Designing a minibinder against a bacterial thioesterase domain

The target was a thioesterase domain-containing protein from an Acidimicrobiia bacterium. Its binding site consisted of an exposed β-strand edge, a neighbouring helix and the loops around them.

Target sequence: MSERGRLGAPNLLPPALDVSYDADDLGHPTVTAVVCLDEAYQGPPGNVHGGYLAAMFDNLLGVLPYRLTGKKGAFTGRLTVRYRALTPLNAELVLTGRLTDVRSRRVTAAGQCHVDGRLTAEAEALFVRPAAERS

Starting design, a minibinder of 92 residues: GDKLSIIVTFEQDLSDDGETATVTFTLEITIEDEDDGETITLTYTVTFRGTGDDADYSYAAFFKFAQKASNLLNAKTIEELEDALADLEDLS

The predicted pose of the binder on its target:
């Protein structure tokens, strides 16, 4: 089964995110998305499904390696999500992302989700660009 | 009451020749007692290894794992938490 071990093709269809970009003090790109999720994205009653949150973080943070380098082809080597509180449906979510470490072919990023200024979840990701010319 | 924090990690390591993959899902549960500040941390790790057709773990499996793990924030008792954790063992 050629698709059983493939990353980057989740069963979930997370919402498209309208993002704005800025830069940090080191000139590295940052990203922000504001989104409101309805019952189509419900997990626990009244709250956002944790898998959709993880997918949104992966998508949000995953733009940063490309914004930094202009190169495609990085994949998620690690995604860590900390759920601190349930994230409510029908509320304005503010998701933010920034780079935390930059190496030649490895980049780490961190993100946060706030609702009315309250941190409900945060994420850390490692993105890896494979060495296409290793052999 | 007590403060509960749920942490899930997806990690994928490919061998240099690309023939083997190790996919690890890790769940860490942190419980902080609000009265005395004592912290208990529980860690659960599920690791899948394979070659070729057997090296098959996808983001879809991780997102289901993350959903089940985040539902632990609904647990009000240790028994409810233990029941929810048993449900996580059935990822394949």
């Amino acid at each position: 089964m050629s698709e059983r071990g493939r990353l980057g093709a989740p069963n979930l269809l997370p919402p498209a995110l309208d993002v704005s970009y800025d830069a940090d003090d080191l000139g590295h790109p940052t990203v922000t998305a504001v989104v409101c999720l309805d019952e189509a994205y419900q997990g626990p009653p009244g709250n956002v499904h944790g898998g959709y949150l993880a997918a949104m973080f992966d998508n949000l943070l995953g733009v940063l390696p490309y914004r930094l380098t202009g190169k495609k082809g990085a994949f998620t080597g690690r995604l860590t999500v900390r759920y601190r509180a349930l994230t409510p449906l029908n509320a304005e979510l503010v998701l933010t992302g920034r780079l935390t470490d930059v190496r030649s072919r490895r980049v780490t990023a961190a993100g946060q989700c706030h609702v009315d200024g309250r941190l409900t979840a945060e994420a850390e990701a490692l993105f890896v660009r494979p060495a296409a010319e290793r052999s | 009451g007590d403060k509960l924090s749920i942490i899930v990690t997806f990690e994928q390591d490919l061998s240099d020749d690309g023939e083997t993959a190790t996919v690890t899902f890790t769940l860490e549960i942190t419980i902080e007692d609000e009265d005395d500040g004592e912290t208990i941390t529980l860690t659960y790790t599920v690791t899948f290894r394979g070659t070729g057709d057997d090296a098959d773990y996808s983001y879809a499996a991780f997102f289901k794992f993350a959903q089940k793990a985040s539902n632990l924030l609904n647990a009000k008792t240790i028994e409810e938490l233990e029941d929810a954790l048993a449900d996580l063992e059935d990822l394949s």

The binder's first strand paired with the target's strand through backbone hydrogen bonds, from binder Ile6, Val8, Phe10 and Gln12 to target Tyr83, Val81, Leu79 and Gly77, respectively. The binder's helix lay across the adjoining surface, from target Asp58 and Ala55 past His49 to Tyr83 and Leu86.

All structures and binding effects described here were model predictions, and experiments might show otherwise. Each mutant was made from, and compared with, the best design so far, called the current lead. Substitutions always refer to the binder.

1. In the Leu4His/Ile6Met mutant, predicted recognition of the target was poorer. Both positions lay in the binder's first strand, where Leu4 had only grazed target Arg84, while Ile6 had paired with the backbone of target Tyr83 and rested against its side chain. The mutant could not be placed reliably on the target, so its contacts were unknown and neither substitution could be singled out. The starting design remained the current lead.

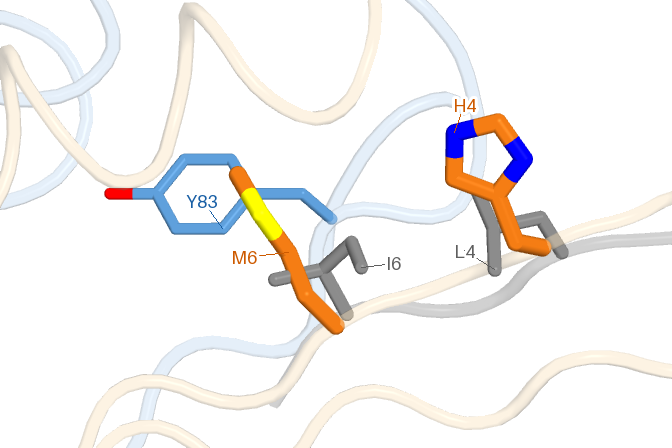
Ile6Met and Leu4His near target Tyr83, with old side chains in gray, new ones in orange and target residues in blue. Each close-up shows one of several predicted models, with close polar atoms joined by dashes; only those that persist from model to model count as bonds in the text.

2. Following Leu73Phe, the binder was predicted to bind more weakly. Leu73, in the helix, had fitted against target Tyr83, Ala85 and Leu86. No dependable arrangement of the complex emerged with phenylalanine there. Since both side chains are hydrophobic, the larger, more rigid ring may have been the wrong shape for this patch. The substitution was discarded.

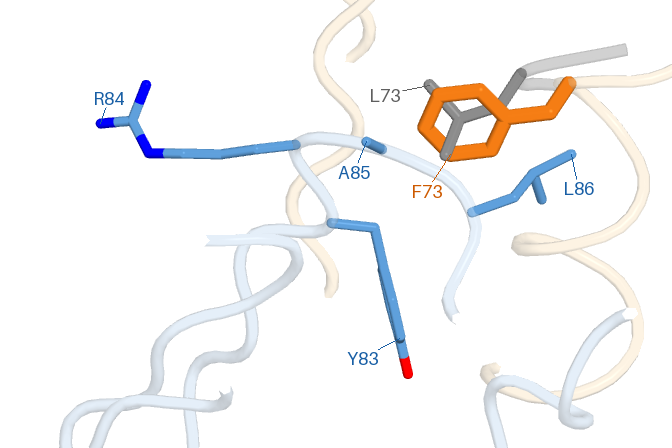
Leu73Phe with target Tyr83, Arg84, Ala85 and Leu86.

3. Ala66Gly was a neutral substitution for predicted binding. Ala66, in the helix, had made only glancing contact with target Gly50, Gly51, Ala54 and Tyr83, and glycine kept all but the Ala54 contact. Nearby, binder Ser70 gained a hydrogen bond to the backbone of target Gly50, binder Ala69 met target Tyr83, and binder Asn74 met target Pro44. Removing the methyl group may have let the helix settle closer, but this brought no net benefit, and the lead was unchanged.

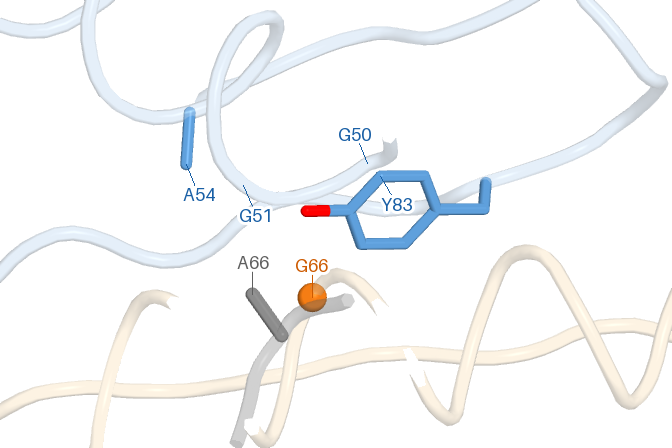
Ala66Gly with target Gly50, Gly51, Ala54 and Tyr83.

4. In the Phe10Met/Gln67Glu mutant, modelled recognition of the target was better. Met10 preserved the strand's backbone bond to target Leu79 and added side-chain contact with target Thr76, perhaps because a flexible chain could reach where a ring could not. In the helix, Glu67 lay against target His49 as glutamine had, but also hydrogen-bonded to it, a natural role for a carboxylate beside an imidazole. Binder Asn71 also met target Pro44. Either substitution could have supplied the gain, and both were carried forward in the new lead.

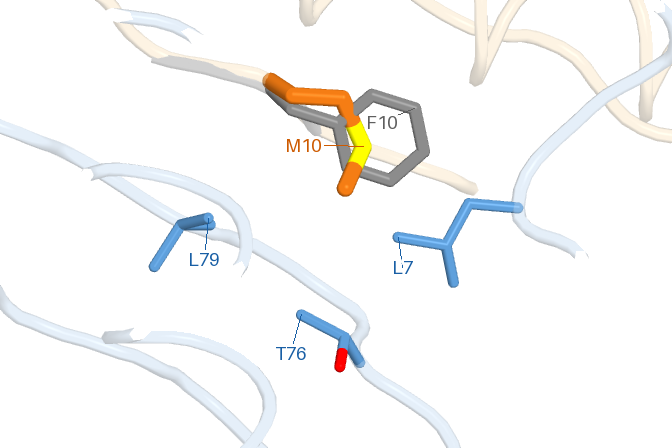
Phe10Met with target Leu7, Thr76 and Leu79.

5. With Gln12His, Asp56His and Tyr57Leu, the binder was expected to bind more weakly. His12 remained paired with target Gly77 and leaned against it, but lacked the hydrogen bond that Gln12 had made to the backbone of target Thr76. The contact between binder Asn71 and target Pro44 also disappeared. Helix positions 56 and 57 had no lasting contact with the target in either design. The missing hydrogen bond was a plausible cause, although effects on the binder's own fold could not be excluded. The mutant was set aside.

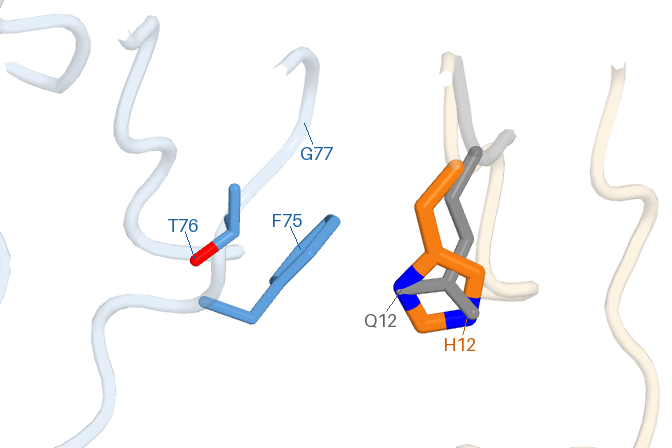
Gln12His with target Phe75, Thr76 and Gly77.

6. Ser5Leu counted as a neutral change in computed binding. Near the start of the first strand, serine had hydrogen-bonded to target Arg82, whereas leucine lay against target Arg84. The long aliphatic stem of arginine can accommodate a hydrophobic neighbour, so one modest interaction may simply have replaced another. Serine was retained.

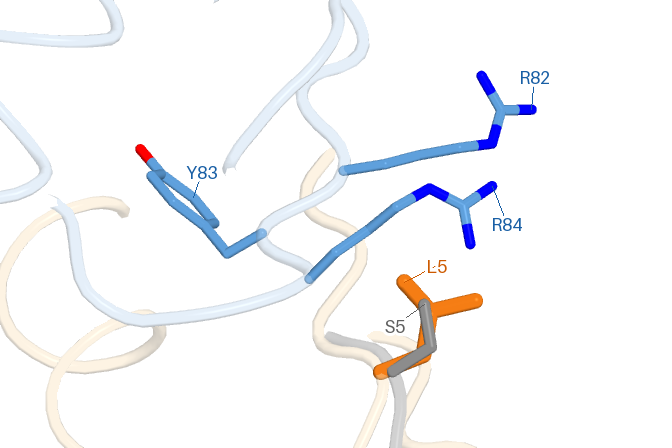
Ser5Leu with target Arg82, Tyr83 and Arg84.

7. In the Glu11Lys mutant, recognition was predicted to be poorer. Glu11, in the first strand, had lain alongside target Arg78 and formed a salt bridge with it. Lysine only skimmed Arg78 and Gly77. Helix contacts also shifted: binder Phe63, for example, left target Ala54 and met Tyr52. The likeliest explanation was that charge reversal had removed an attraction and put two positive groups side by side. Glutamate stayed.

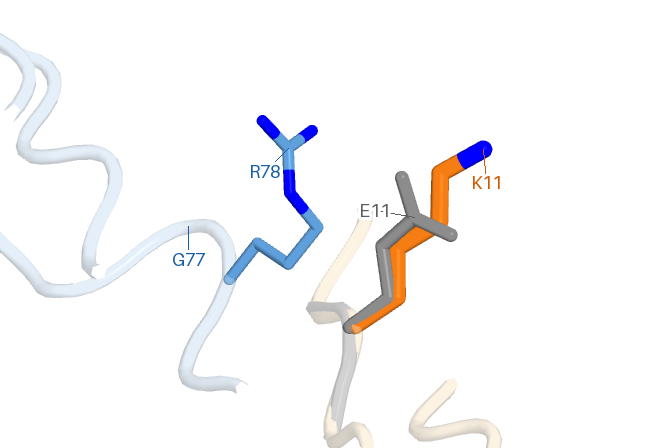
Glu11Lys with target Gly77 and Arg78.

8. Following Ile7Thr, Ala66Gly and Ser70Thr, the binder was predicted to bind more strongly. In the helix, Ser70 had rested against target Tyr83, while Thr70 also reached Pro44, Gly50 and Leu86 and hydrogen-bonded to the Gly50 backbone. Threonine offers both a hydroxyl and a methyl group, which suited this mix of exposed backbone and hydrophobic side chains. Gly66 touched the target only lightly, and Thr7, in the strand, gave up isoleucine's close contact with target Arg82. Binder Phe62 moved against target Ala54 and Val81, while binder Phe63 exchanged Ala54 and Ala55 for His49. Ala66Gly had been neutral alone, which made Thr70 an attractive explanation, but its contribution was not isolated. All three substitutions entered the current lead.

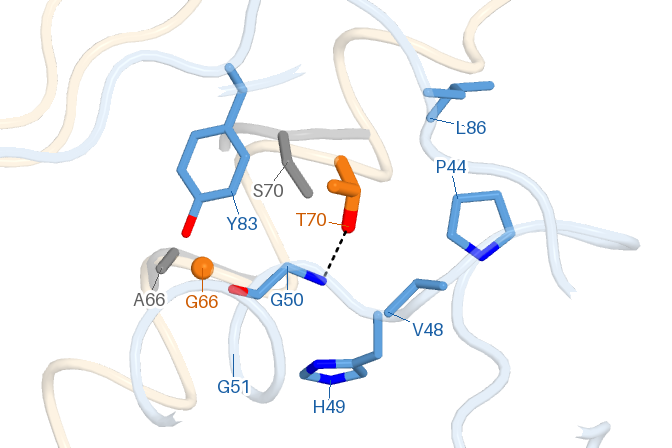
Ser70Thr and Ala66Gly with target Pro44, Val48, His49, Gly50, Gly51, Tyr83 and Leu86.

9. The combination of Met10Val, Thr70Ser and Asn71Asp was a large downgrade to predicted binding. Val10 kept the backbone bond to target Leu79 but no longer reached Thr76. Ser70 kept its hydrogen bond to target Gly50 and its contact with Pro44, but lost the snug fit against Gly50, Tyr83 and Leu86. Residue 71, in the helix, only brushed target Pro44 in either form. Because the hydrogen bonds at positions 10 and 70 survived, lost packing was a reasonable suspect, though the new charge might also have mattered. None of the substitutions was kept.

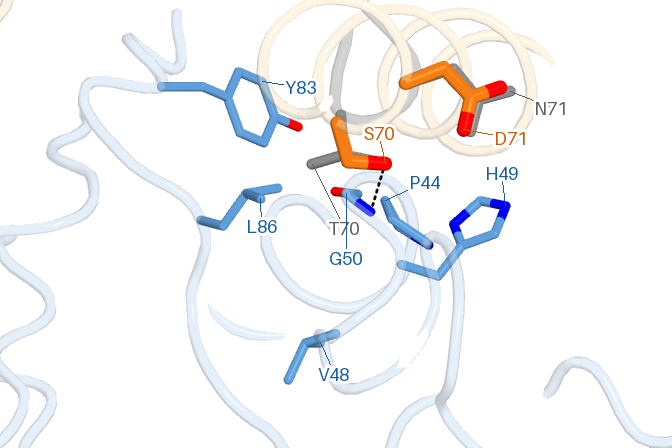
Thr70Ser and Asn71Asp with target Pro44, Val48, His49, Gly50, Tyr83 and Leu86.

10. In the Tyr59Phe/Ala69Val mutant, computed recognition was far poorer. Both helix residues kept their partners, target Ala55 for position 59 and target Tyr83 for position 69. The losses appeared elsewhere: binder Thr70 lost its contact and hydrogen bond with target Gly50, and binder Ile6 parted from the Tyr83 side chain. The bulkier valine may have wedged the helix away, but removal of the tyrosine hydroxyl was not tested separately. The current lead stood.

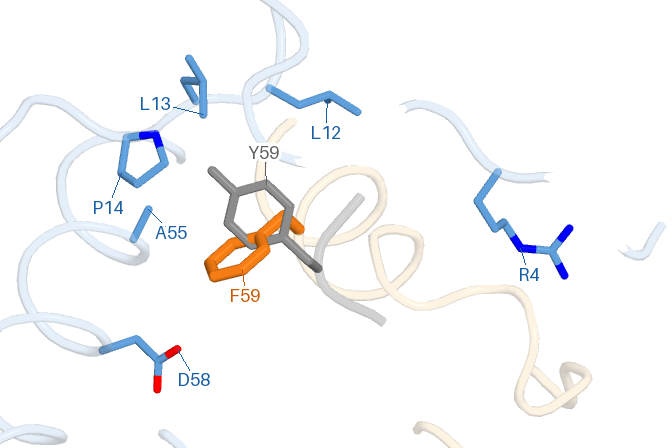
Tyr59Phe with target Arg4, Leu12, Leu13, Pro14, Ala55 and Asp58.

11. After Thr70His, modelled binding was much weaker. Histidine still met target Pro44, Gly50 and Tyr83, and it added His49, but it lost Leu86 and hydrogen-bonded to the backbone of Val48 instead of Gly50. Binder Ile6, Leu73 and Asn74 lost contact with target Tyr83, Ala85 and Leu86, respectively. The ring was probably too large for the space, finding partners of its own at its neighbours' expense. Threonine was retained.

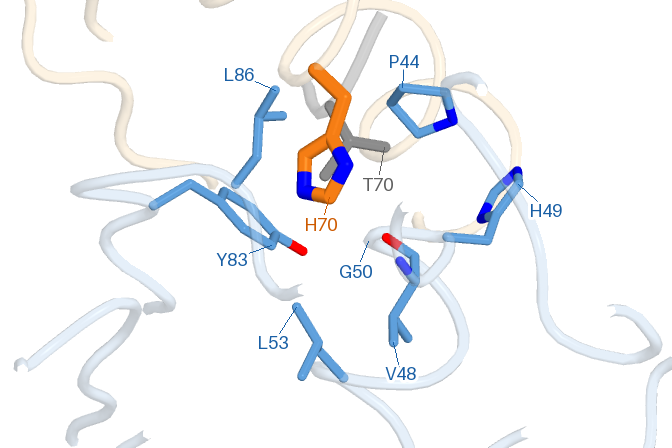
Thr70His with target Pro44, Val48, His49, Gly50, Leu53, Tyr83 and Leu86.

12. Together, Gln12Glu, Phe63Leu and Leu73Phe amounted to a predicted downgrade. Glu12 lost the hydrogen bond to the backbone of target Thr76, as might be expected when an amide donor becomes a carboxylate. Leu63 kept target His49, Gly51 and Tyr52 but no longer reached target Leu12. Phe73 added target Arg84 to leucine's contacts, yet binder Asn74 lost target Pro44 and Leu86, and binder Ile6 lost side-chain contact with target Tyr83. The result agreed with that of Leu73Phe alone, although all three substitutions could have contributed. The mutant was dropped.

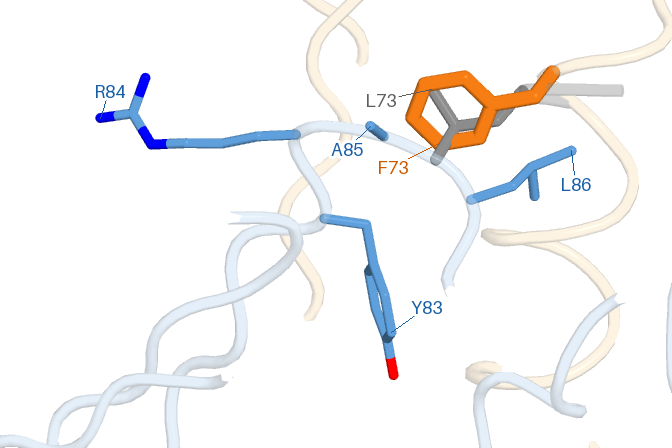
Leu73Phe with target Tyr83, Arg84, Ala85 and Leu86.

13. In the Thr7Trp/Gln12Glu/Glu67Met mutant, predicted recognition was much poorer. Trp7 spread over target Thr80 and Arg82, which threonine had scarcely reached, and Met67 added target Gly43 and Pro44 to the His49 contact. Against this, Glu12 again lacked the bond to target Thr76, and binder Phe62 left target Val81. Broader contact evidently did not ensure a better complex, but the contacts did not establish why the loss was so large. The lead was unchanged.

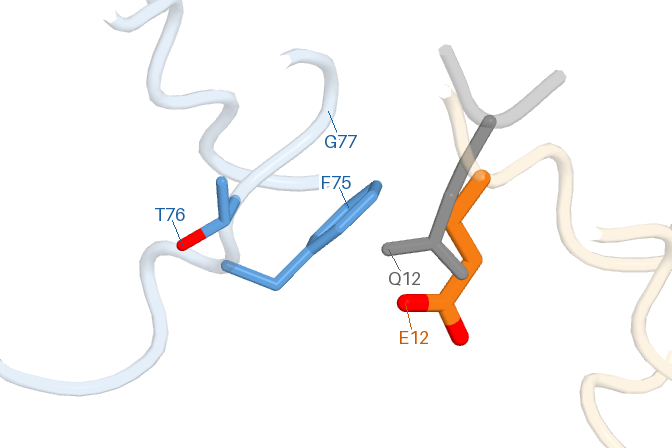
Gln12Glu with target Phe75, Thr76 and Gly77.

14. Following Gly66Thr, the binder was expected to bind far more weakly. Threonine pressed against target Gly50 and Gly51, which glycine had merely approached, and hydrogen-bonded to the Gly51 backbone. However, binder Phe62 lost target Leu79 and Val81, and binder Thr70 lost target Leu86. Since alanine and glycine had performed alike here, the gap seemed to admit a methyl group but not a branched side chain, which probably displaced the helix. Glycine stayed.

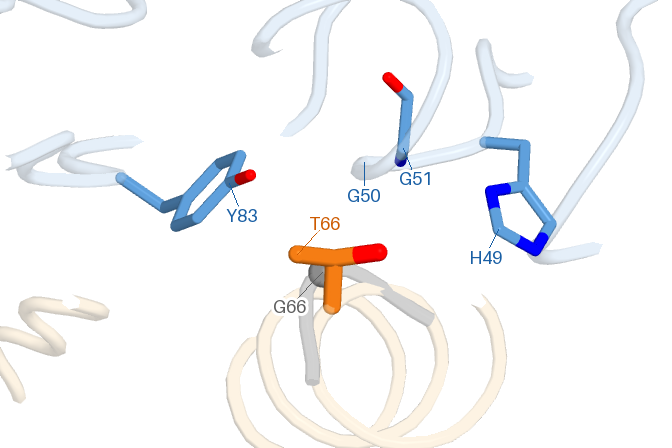
Gly66Thr with target His49, Gly50, Gly51 and Tyr83.

15. Ser5Asp, Phe63Ser and Glu67Leu were jointly neutral for modelled binding. Asp5 formed a salt bridge with target Arg82, which serine had only grazed in this lead. Ser63 gave up the ring's packing against target Leu12, His49, Gly51 and Tyr52, while Leu67 kept His49 and added Gly43. Binder Thr7 and Gln12 gained contact with target Arg82 and Phe75, whereas binder Ile6 and Thr70 lost packing against target Tyr83 and Leu86. Gains may have offset losses, but at least in this combination neither Phe63 nor Glu67 was indispensable. The substitutions were not adopted.

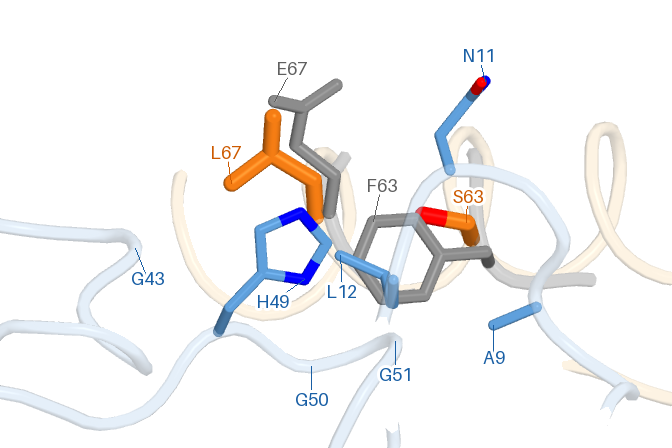
Phe63Ser and Glu67Leu with target Ala9, Asn11, Leu12, Gly43, His49, Gly50 and Gly51.

16. In the Val46Ser mutant, computed recognition of the target was better. Position 46 lay in the binder's third strand and made no persistent contact with the target as either residue. Elsewhere, binder Thr7 settled against target Arg82 and binder Phe62 withdrew from target Val81. These small shifts did not explain the gain, which may have arisen indirectly through the binder's fold. The mutant became the current lead.

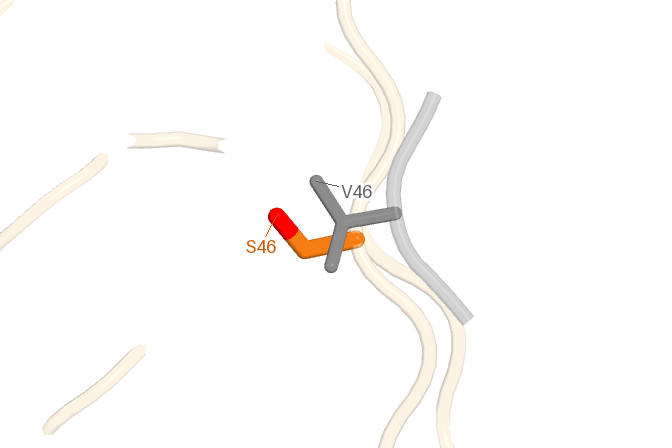
Val46Ser, with no target residue close enough to be drawn.

17. With Ile6Val and Thr51Pro, the binder was predicted to bind about as strongly as before. Val6 maintained backbone pairing with target Tyr83 but lost the side-chain contact, while position 51, in the third strand, stayed clear of the target. Binder Ser5 regained its hydrogen bond to target Arg82, and binder Thr7 and Leu73 lost contact with target Arg82 and Arg84, respectively. A shorter β-branched residue thus seemed tolerable at position 6 with the pairing intact. Neither substitution was carried forward.

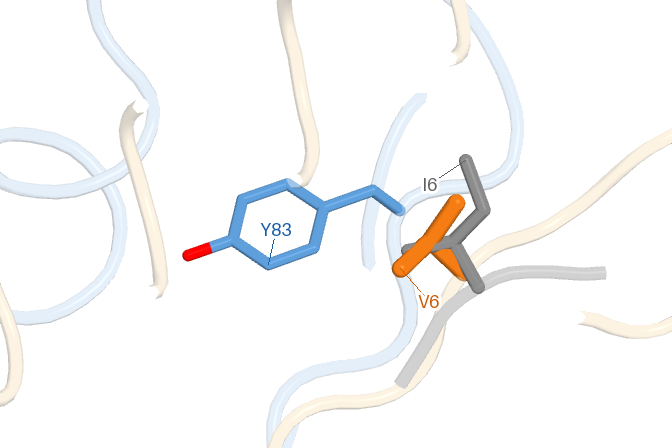
Ile6Val with target Tyr83.

18. The set Met10Pro, Glu67Gln and Thr70Ser was a severe downgrade to predicted binding. In the lead, these positions had engaged target Thr76 and Leu79, His49, and the pocket around Gly50, respectively. The mutant's position on the target was too uncertain for contacts to be assigned. Gln67 and Ser70 had both been present in the starting design, so suspicion fell chiefly on proline, which lacks a backbone NH and disrupts β-strands. That inference was not tested alone, and the mutant was rejected.

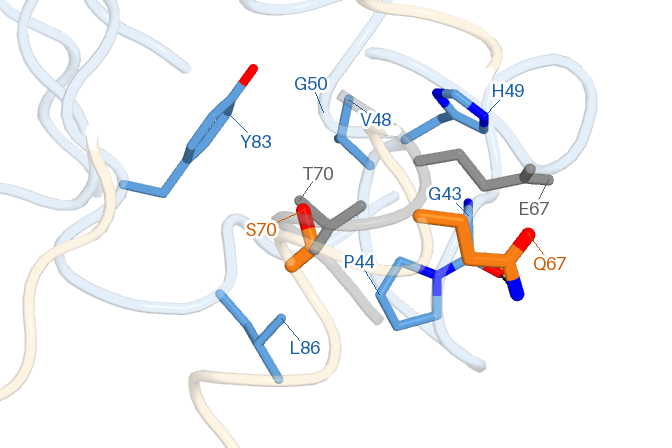
Thr70Ser and Glu67Gln with target Gly43, Pro44, Val48, His49, Gly50, Tyr83 and Leu86.

19. In the Ser5Glu mutant, predicted recognition was essentially intact. Serine had made only slight contact with target Arg82, whereas glutamate lay along it and formed a salt bridge. Binder Tyr59 also met target Leu12. An ion pair near the end of a strand may remain largely solvated and contribute little, consistent with the indifference this position had shown to leucine and, in combination, aspartate. Serine was kept.

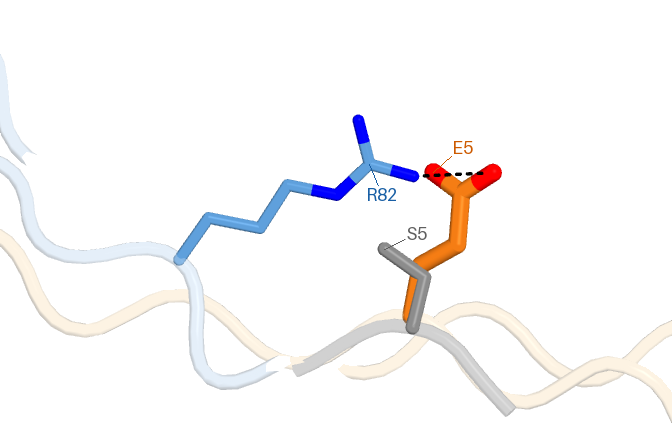
Ser5Glu with target Arg82.

The best design overall was mutant 16, which carried Ile7Thr, Phe10Met, Val46Ser, Ala66Gly, Gln67Glu and Ser70Thr. It was predicted to bind far better than the starting design, and its interface was modelled with confidence.

Final sequence: GDKLSITVTMEQDLSDDGETATVTFTLEITIEDEDDGETITLTYTSTFRGTGDDADYSYAAFFKFGEKATNLLNAKTIEELEDALADLEDLS

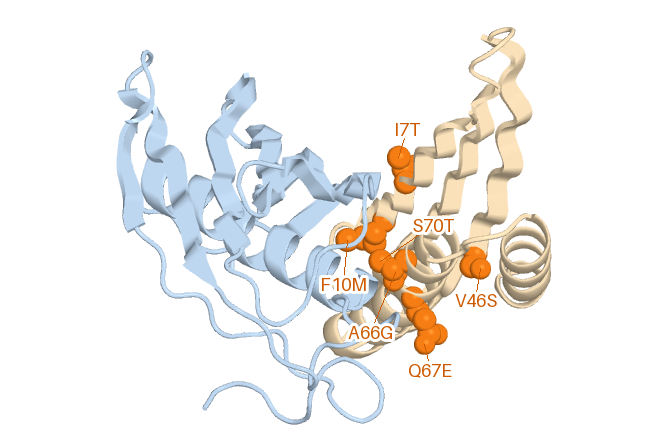
The final complex, with the target in pale blue, the binder in pale orange and side chains that differ from the start as orange spheres.

Taken together, the predictions favored an unbroken strand pairing binder positions 6, 8, 10 and 12 with the target's edge from Tyr83 to Gly77. The clearest side-chain preference along it was for glutamate over lysine at position 11, opposite target Arg78. Methionine at 10 and glutamine at 12, both reaching target Thr76, were supported only by combined substitutions, and proline at 10 appeared best avoided. Position 5 tolerated varied chemistry, and a salt bridge there brought no predicted gain.

In the binder's helix, the predictions favored small residues and a close fit: glycine or alanine at 66 over target Gly50 and Gly51, threonine at 70 between target Pro44, Gly50, Tyr83 and Leu86, and leucine at 73 against target Tyr83 to Leu86. Alanine at 69 was the safer choice, on less direct evidence. Phe63 and Glu67 covered target His49 but could be replaced in combination, and serine was preferred to valine at 46, away from the interface, for reasons that remained unclear. Above all, the predictions argued against added bulk at positions 66, 70 and 73, where larger side chains made new contacts of their own while their neighbours lost hold of the target.